# Reshaping an antibody interface against a helix-turn-helix protein

The target, a helix-turn-helix domain-containing protein from Neisseriaceae: MMNDLEIGYTPRNLKFIRQNSGKTQKEIADVLEVALITVQRWEMPVNVNSHVDMPYKKWLEFIEHFK

The starting antibody Fv, with heavy and light variable domains: VH: EVKLDETGGGLVQPGRPMKLSCVASGFTMDDMFINWVRQSPEKGLEWVAQIGTEYFDYETYYSDSVKGRFTISRDDSKSSVYLQMNNLRAEDMGIYYCTSNNDDIHYWGQGTLVTVSA VL: DVVMTQTPLSLPVSLGDQASISCRSSQSLEDYGGETFNHWYLQKPGQSPKLLIYKSYNRVSGVPDRFSGSGSGTDFTLKISRVEAEDLGVYFCSQTLHVVETFGGGTKLEIK

The two are predicted to dock like this:
């Protein structure tokens, strides 16, 4: 838990923290005011063409809401 | 060349179940999100359900109108997606489309008609 | 739920005319990054809907450049600069920011 927050955003960290908190990607999207597809792209592996990096500001919002 | 082919529609009595199938050909659906969207004269186009990829542990989402009654599932080895519809109501009547998307790729099938009548 | 309201419901035109279809959403379709999640479809008679424009401005490959999308926030427009016979059908707007997707009621483009 502490290690994930200290190393910041990766697709794997986002997915892991979200799933362990019992939240769906849609619930994350609603809270962060982004499209569901955007959260899906943030969690995709970096080597997939549809991957999009999560903005640092959104990562901080996510950690604040779902830590 | 690319096809999504829906089957399983027909006439069903209110309260009864029905299962729709969708077979993908001409592309690999394994890394695509799959949806069911329905169309009726009264309500127009309505998204019904979505199922994610294996990477997302096949997470599912449902519209409020079908939650608890419908189940979406997929079998990537058969290039197939299913919609199990239980306790059908008159408002569920319409043409059901299977759709798939990944970024700019967005495929729609031809649809299968579901008629709910006493 | 996000309501998508299209106007007009029916749009009779002559071939070669410009056509303009409006879509208004009950909530902003712009995310914090400034991207806009409005989309446009054409459904020709006897066919399923086909995507024309995604994220308000982007034409799908193969869609003629006489189709253009514009707008932001809650107000969006699809324009056809010179209507051709193959453009006839029902146009739908949609949004994908809130819920997975919701659709407008449609606008029938028909030749007068």
């Amino acid at each position: 838990m502490m290690n994930d927050l200290e190393i910041g955003y990766t697709p794997r960290n986002l997915k892991f923290i979200r799933q362990n908190s019992g939240k769906t990607q849609k619930e994350i999207a609603d809270v962060l005011e982004v499209a569901l597809i955007t959260v899906q792209r943030w969690e995709m592996p970096v080597n997939v063409n549809s991957h999009v990096d999560m903005p640092y500001k959104k990562w901080l919002e996510f950690i604040e809401h779902f830590k | 060349e690319v096809k999504l082919d829906e089957t399983g529609g027909g006439l069903v009595q209110p309260g009864r179940p029905m299962k729709l199938s969708c077979v993908a050909s001409g592309f690999t659906m394994d890394d695509m999100f799959i949806n069911w969207v329905r169309q009726s004269p009264e309500k127009g186009l309505e998204w019904v359900a979505q199922i994610g990829t294996e990477y997302f542990d096949y997470e599912t989402y449902y519209s409020d109108s079908v939650k608890g009654r419908f189940t979406i599932s997929r079998d990537d080895s058969k290039s197939s997606v299913y919609l199990q519809m239980n306790n059908l109501r008159a408002e569920d009547m319409g043409i059901y489309y299977c759709t798939s998307n990944n970024d700019d790729i967005h495929y729609w099938g031809q649809g299968t008609l579901v008629t709910v009548s006493a | 739920d996000v309501v998508m309201t299209q106007t007009p419901l029916s749009l009779p035109v002559s071939l070669g005319d410009q056509a303009s279809i409006s879509c208004r959403s009950s909530q902003s379709l712009e995310d914090y990054g400034g991207e806009t999640f409005n989309h446009w479809y054409l459904q020709k008679p006897g066919q399923s809907p086909k995507l024309l424009i995604y994220k308000s401005y982007n034409r799908v490959s193969g869609v003629p450049d006489r189709f253009s999308g514009s707008g932001s926030g809650t107000d969006f427009t699809l324009k056809i600069s010179r209507v051709e016979a193959e453009d006839l059908g029902v146009y739908f707007c949609s949004q994908t920011l809130h819920v997975v997707e919701t659709f407008g009621g449609g606008t029938k483009l028909e030749i007068k």

The target site combines helix and loop residues, mostly from E33 to P55, along with K15, Q19, Q25, K26 and K58. It mixes nonpolar, polar and charged side chains. Antibody residues are marked heavy or light and numbered sequentially along each chain, rather than by an antibody scheme. Every structure and binding effect here is computed, not measured.

Each trial modifies the reference, meaning the best design so far, and is compared with it.

## Trial 1: heavy F56N + light L97R

The starting design has no reliably modelled pose, so its contacts are unknown. What happens when a CDR-H2 phenylalanine becomes asparagine and a CDR-L3 leucine becomes arginine?

Result: Predicted binding is improved, and this design becomes the reference. Heavy N56 lies against target Q25 and hydrogen-bonds to the Q40 backbone. Light R97 bonds to the backbone of target E33 and V34 and rests on V34 and A35. Hydrogen-bond donors probably suit this exposed backbone, though neither mutation can be credited alone.

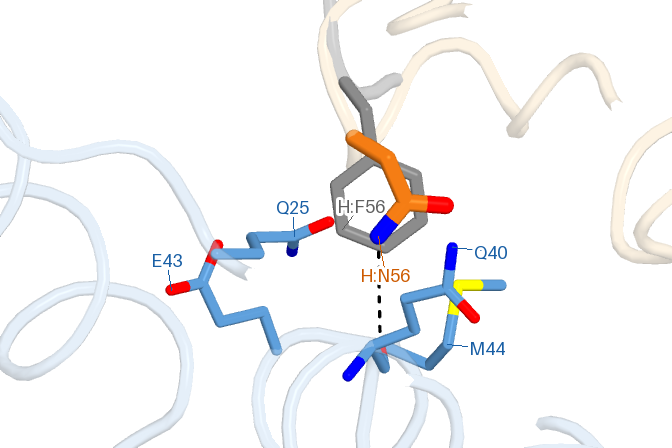
Heavy F56N, with the old side chain in gray, the new one in orange, and target Q25, Q40, E43 and M44 in blue. In every panel, a dashed line is a polar contact in that particular model; some don't hold up in repeat predictions, and the text doesn't count them.

## Trial 2: heavy Q50V + light R97L

Heavy Q50 hydrogen-bonds to target Q40, and light R97 to the backbone of target E33 and V34. How do nonpolar replacements fare?

Result: A large predicted loss, with no dependable pose, leaves the reference unchanged. Neither valine nor leucine can form side-chain hydrogen bonds, so two polar anchors probably disappear together.

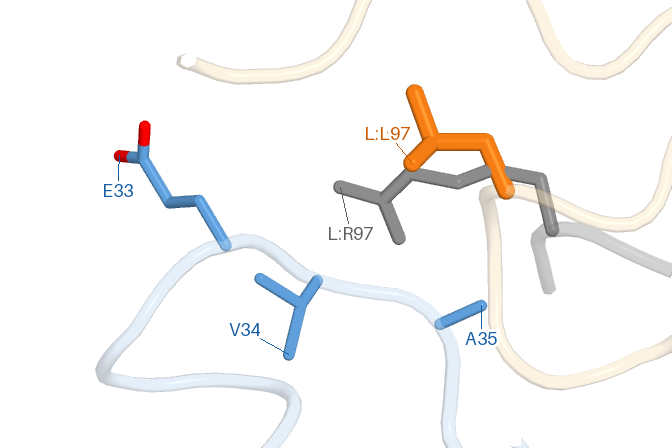
Light R97L beside target E33, V34 and A35.

## Trial 3: heavy D57Q

In CDR-H2, heavy D57 forms a salt bridge with target K15 and a hydrogen bond with Q19. What does a longer, neutral glutamine do?

Result: The mutation is predicted to be harmful and is dropped. Heavy Q57 keeps the bond to target Q19 but loses the salt bridge, the likeliest cost. Other contacts shift too: heavy N56 and E59 gain bonds to target Q25, while heavy D31, T53 and N56 lose contacts with target S50, M44 and Q40, respectively.

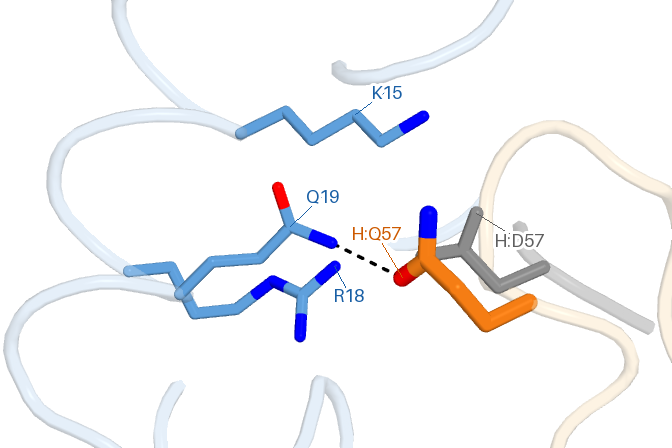
Heavy D57Q with target K15, R18 and Q19.

## Trial 4: heavy D31N + heavy D57Y

Heavy D31, in CDR-H1, touches target V48 and bonds through its backbone to S50. Heavy D57 engages target K15 and Q19. What if they become asparagine and tyrosine?

Result: Predicted binding is reduced, no clear pose emerges, and the reference stands. Like glutamine, tyrosine cannot form a salt bridge with target K15, a plausible cause, although the two mutations are not separated here.

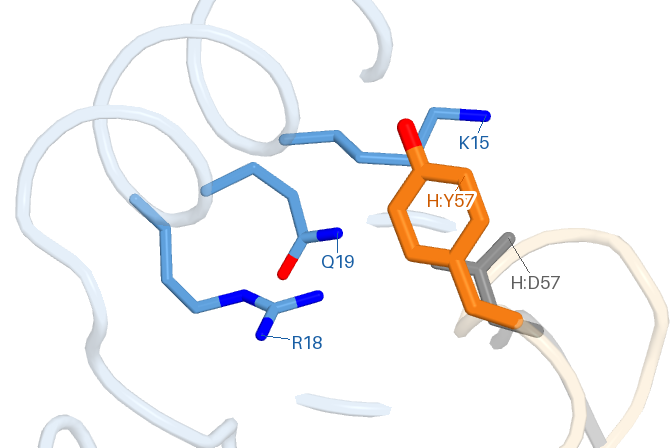
Heavy D57Y near target K15, R18 and Q19.

## Trial 5: heavy N56T + light R97K

Heavy N56 bonds to the target backbone at Q40, and light R97 at E33 and V34. How do chemically related side chains compare?

Result: The pair is expected to reduce affinity and is not kept. Heavy T56 still touches target Q25, and light K97 still touches target V34 and A35, but the backbone bonds vanish. Polarity and charge alone seem insufficient: threonine has less reach than asparagine, and lysine lacks arginine's broad array of donors.

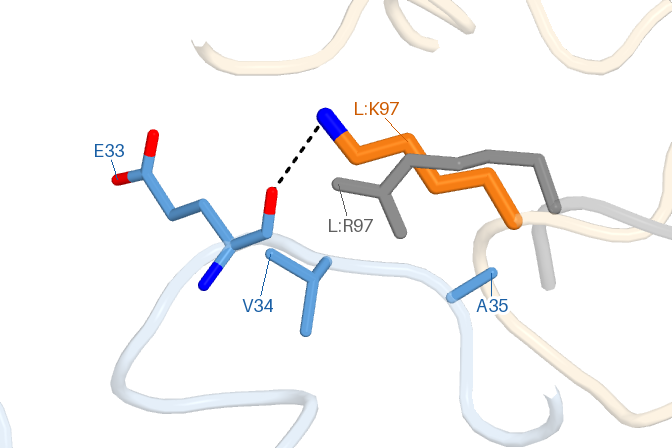
Light R97K with target E33, V34 and A35.

## Trial 6: heavy Y55N + light V99R

Heavy Y55, in CDR-H2, lies on target M44 and P45, and its backbone bonds to K15. Light V99, in CDR-L3, has no consistent target contact. What follows from a small amide at the first position and a positive charge at the second?

Result: Predicted binding falls sharply, the pose becomes uncertain, and both mutations are discarded. Losing the aromatic cover over target M44 and P45 is a reasonable explanation, but the added arginine may contribute.

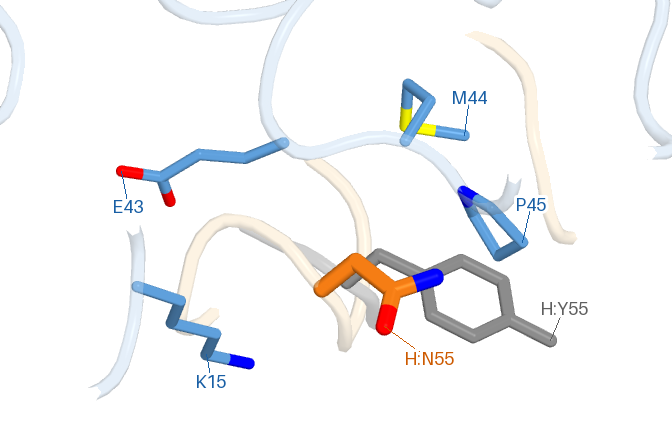
Heavy Y55N beside target K15, E43, M44 and P45.

## Trial 7: light Y32E + light F37Y

In CDR-L1, light Y32 leans on target K57 and K58, and light F37 on target A35. What comes of placing an acid by the lysines and adding a hydroxyl to the phenylalanine?

Result: This is a predicted loss, so the reference stays. Light Y37 still meets target A35. Light E32 forms a salt bridge with target K58 but also sits near target E33 and E61. Repulsion from these acids, together with the missing ring, may outweigh the new bridge.

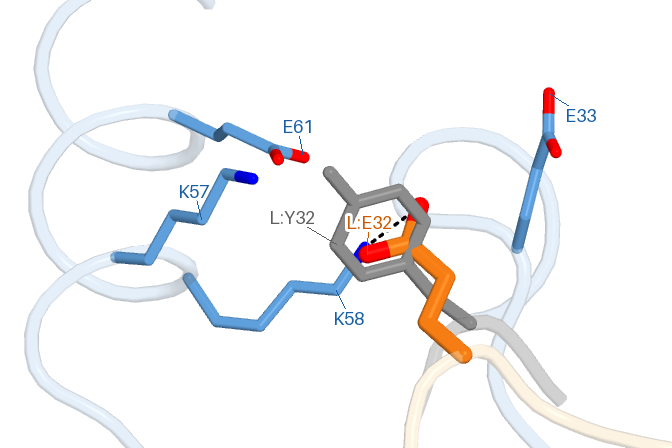
Light Y32E among target E33, K57, K58 and E61.

## Trial 8: heavy Y55P + light R97Q

Heavy Y55 contacts target K15, M44 and P45, while light R97 holds the target loop from E33 to A35. How do proline and glutamine perform there?

Result: They are predicted to be very harmful, give no trustworthy pose, and are set aside. Proline removes the aromatic ring and constrains the backbone, while glutamine is shorter than arginine and uncharged. Either could be responsible.

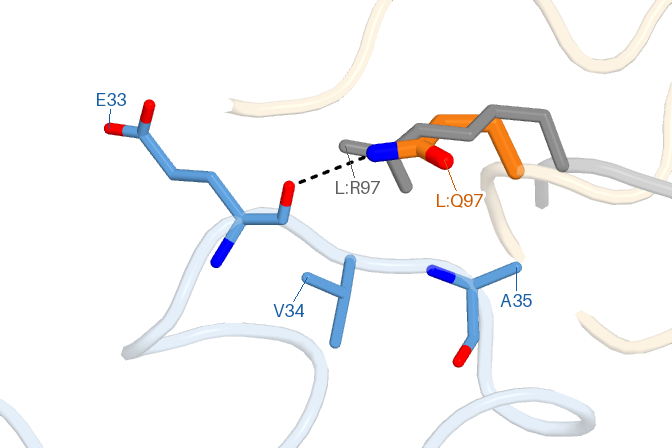
Light R97Q near target E33, V34 and A35.

## Trial 9: heavy T53I + light Y32Q

Heavy T53, in CDR-H2, touches target M44, and light Y32 rests against target K57 and K58. What if the threonine becomes a larger, nonpolar isoleucine and the tyrosine a flexible glutamine?

Result: Predicted binding is reduced, with no settled pose, and neither mutation is retained. Glutamine adds no negative charge, hinting that the ring at light 32 matters in itself, though isoleucine might also crowd target M44.

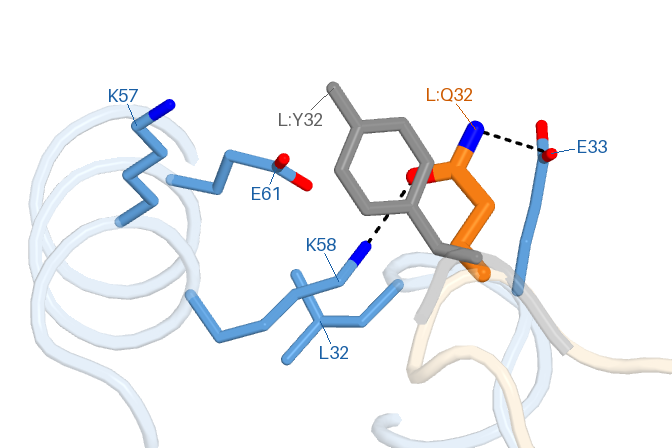
Light Y32Q with target E33, K57, K58 and E61.

## Trial 10: heavy E54D + light D31T

Heavy E54, in CDR-H2, only grazes target K15, and light D31, in CDR-L1, just brushes target E33 and V34. What is the effect of shortening one acid and replacing the other with threonine?

Result: The predicted loss is large, no reliable pose remains, and the reference holds. Such faint contacts do not explain a change this big.

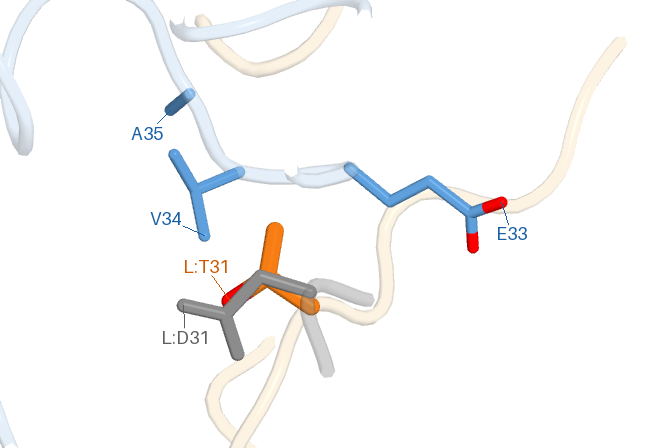
Light D31T beside target E33, V34 and A35.

## Trial 11: heavy Y55W + heavy D57Q

Heavy Y55 covers target M44 and P45, and heavy D57 pairs with target K15. How does CDR-H2 respond to a bigger ring and a neutral amide?

Result: The combination is expected to reduce affinity greatly, leaves the pose unresolved, and is rejected. Heavy D57Q alone cost less and kept a pose, so tryptophan appears to add harm, perhaps through its bulk.

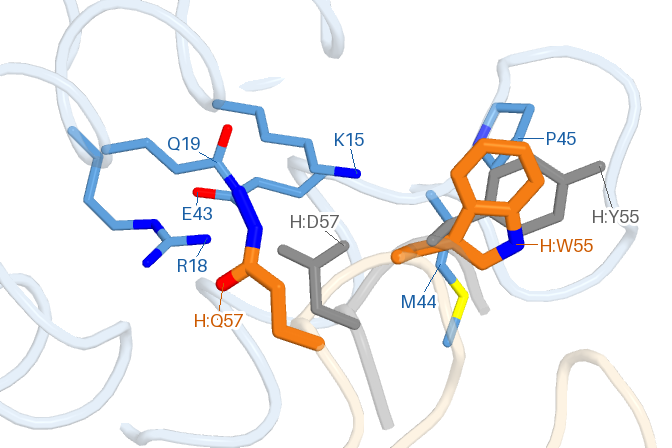
Heavy Y55W + heavy D57Q with target K15, Q19, M44 and P45.

## Trial 12: light Y32I + light V100F

Light Y32 contacts target K57 and K58, while light V100, in CDR-L3, scarcely reaches target L36. What happens when the first gives up an aromatic ring and the second acquires one?

Result: The pair is predicted to be harmful and is not adopted, and its pose is unclear. Acidic, polar and aliphatic replacements of light Y32 have all accompanied losses. This suggests a preference for the ring, although each came with another mutation.

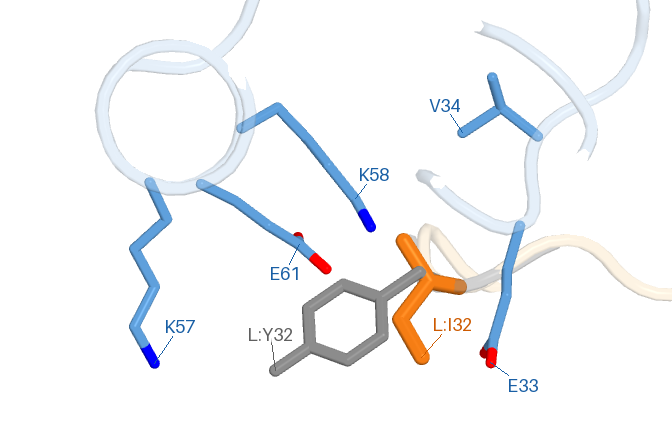
Light Y32I near target E33, V34, K57 and K58.

## Trial 13: heavy F33K + heavy Y55N

Heavy F33, in CDR-H1, nestles against target I37, Q40, R41 and M44, and heavy Y55 against target M44 and P45. How do lysine and asparagine compare with these rings?

Result: Predicted binding weakens and no firm pose is found, so the reference is kept. Both mutations remove aromatic packing around target M44, and lysine may also be repelled by target R41.

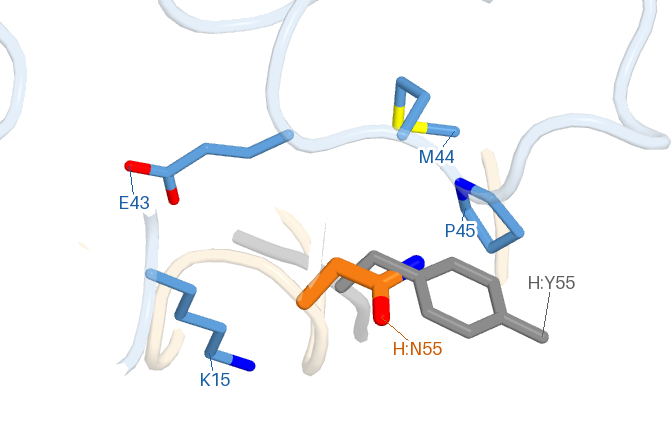
Heavy Y55N with target K15, E43, M44 and P45.

## Trial 14: heavy D103N

In CDR-H3, heavy D103 forms a salt bridge with target R41. What does a neutral side chain of nearly the same shape do?

Result: This mutation brings a large predicted gain and joins the reference. Heavy N103 settles against target I37, and heavy D104 takes over the salt bridge with target R41. Heavy N102 adds hydrogen bonds to target S50 and, through its own backbone, to R41. Removing one of two adjacent acids probably lets the loop fit better while still pairing with the arginine.

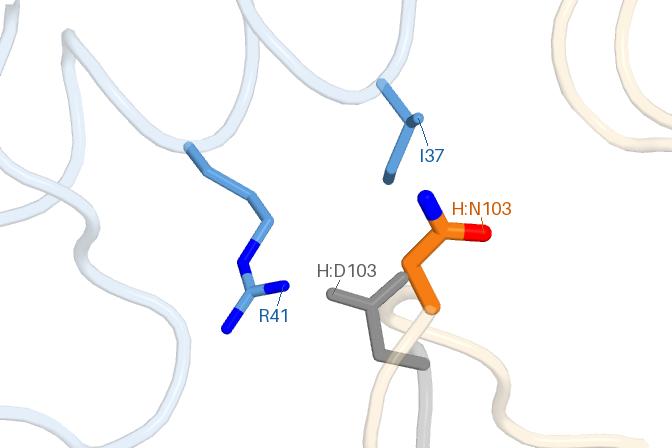
Heavy D103N beside target I37 and R41.

## Trial 15: heavy D31N + light D31E

Heavy D31 contacts target V48 and S50. In the current reference, light D31 touches target V34 and hydrogen-bonds to T38 and the A35 backbone. What if the heavy-chain acid is neutralized and the light-chain acid lengthened?

Result: The pair is expected to enhance affinity and is carried forward. Both positions keep their contacts, while heavy N31 adds packing against target M44, and light E31 against target T38. Light Y32 gains a hydrogen bond to target W42, though light R97 no longer rests on target A35. A closer fit may explain the gain, which cannot be assigned to either mutation alone.

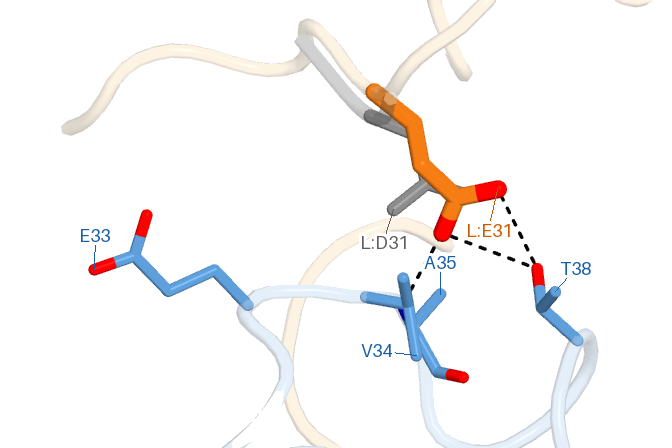
Light D31E with target E33, V34, A35 and T38.

## Which design comes out best?

The design from trial 15 carries heavy D31N + heavy F56N + heavy D103N + light D31E + light L97R. Its predicted binding is far better than that of the start, and its interface is modelled with confidence.

Its sequence: VH: EVKLDETGGGLVQPGRPMKLSCVASGFTMDNMFINWVRQSPEKGLEWVAQIGTEYNDYETYYSDSVKGRFTISRDDSKSSVYLQMNNLRAEDMGIYYCTSNNNDIHYWGQGTLVTVSA VL: DVVMTQTPLSLPVSLGDQASISCRSSQSLEEYGGETFNHWYLQKPGQSPKLLIYKSYNRVSGVPDRFSGSGSGTDFTLKISRVEAEDLGVYFCSQTRHVVETFGGGTKLEIK

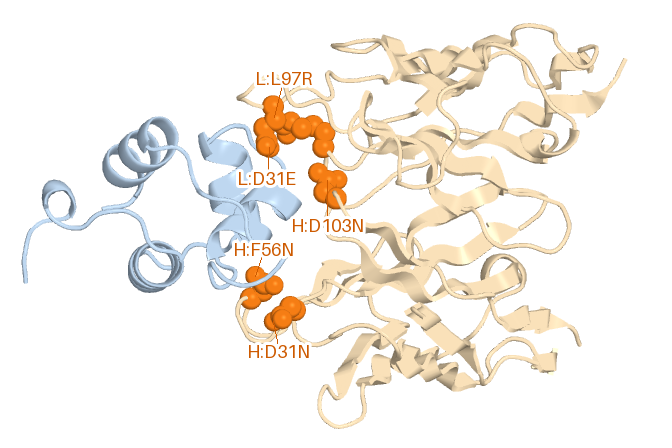
The whole final complex, with the target in pale blue, the binder in pale orange, and side chains that differ from the start as orange spheres.

## What does this target want from a binder?

The predictions favor aromatic rings at three places: heavy F33 against the target helix around I37 and R41, heavy Y55 over target M44 and P45, and light Y32, which ends up among target V34, T38, W42, P55 and K58. Heavy T53 and N31 add packing on target M44, heavy Y61 on target L36, and light F37 on target A35.

They also favor hydrogen-bonding side chains of suitable reach: heavy Q50 and N56 for target Q40, light R97 for the target E33 backbone, and light E31 for target A35 and T38. Acids at heavy 57 and 104 pair with target K15 and R41, while heavy 103 does better as a neutral asparagine, beside the hydrogen-bonding heavy N102.

The changes to avoid, on this computed evidence, are neutralizing heavy D57, removing the three rings, enlarging heavy Y55, putting an acid at light 32, and replacing the donors at heavy 56 and light 97, even with similar residues. Only the first was tested alone, so the others are less certain.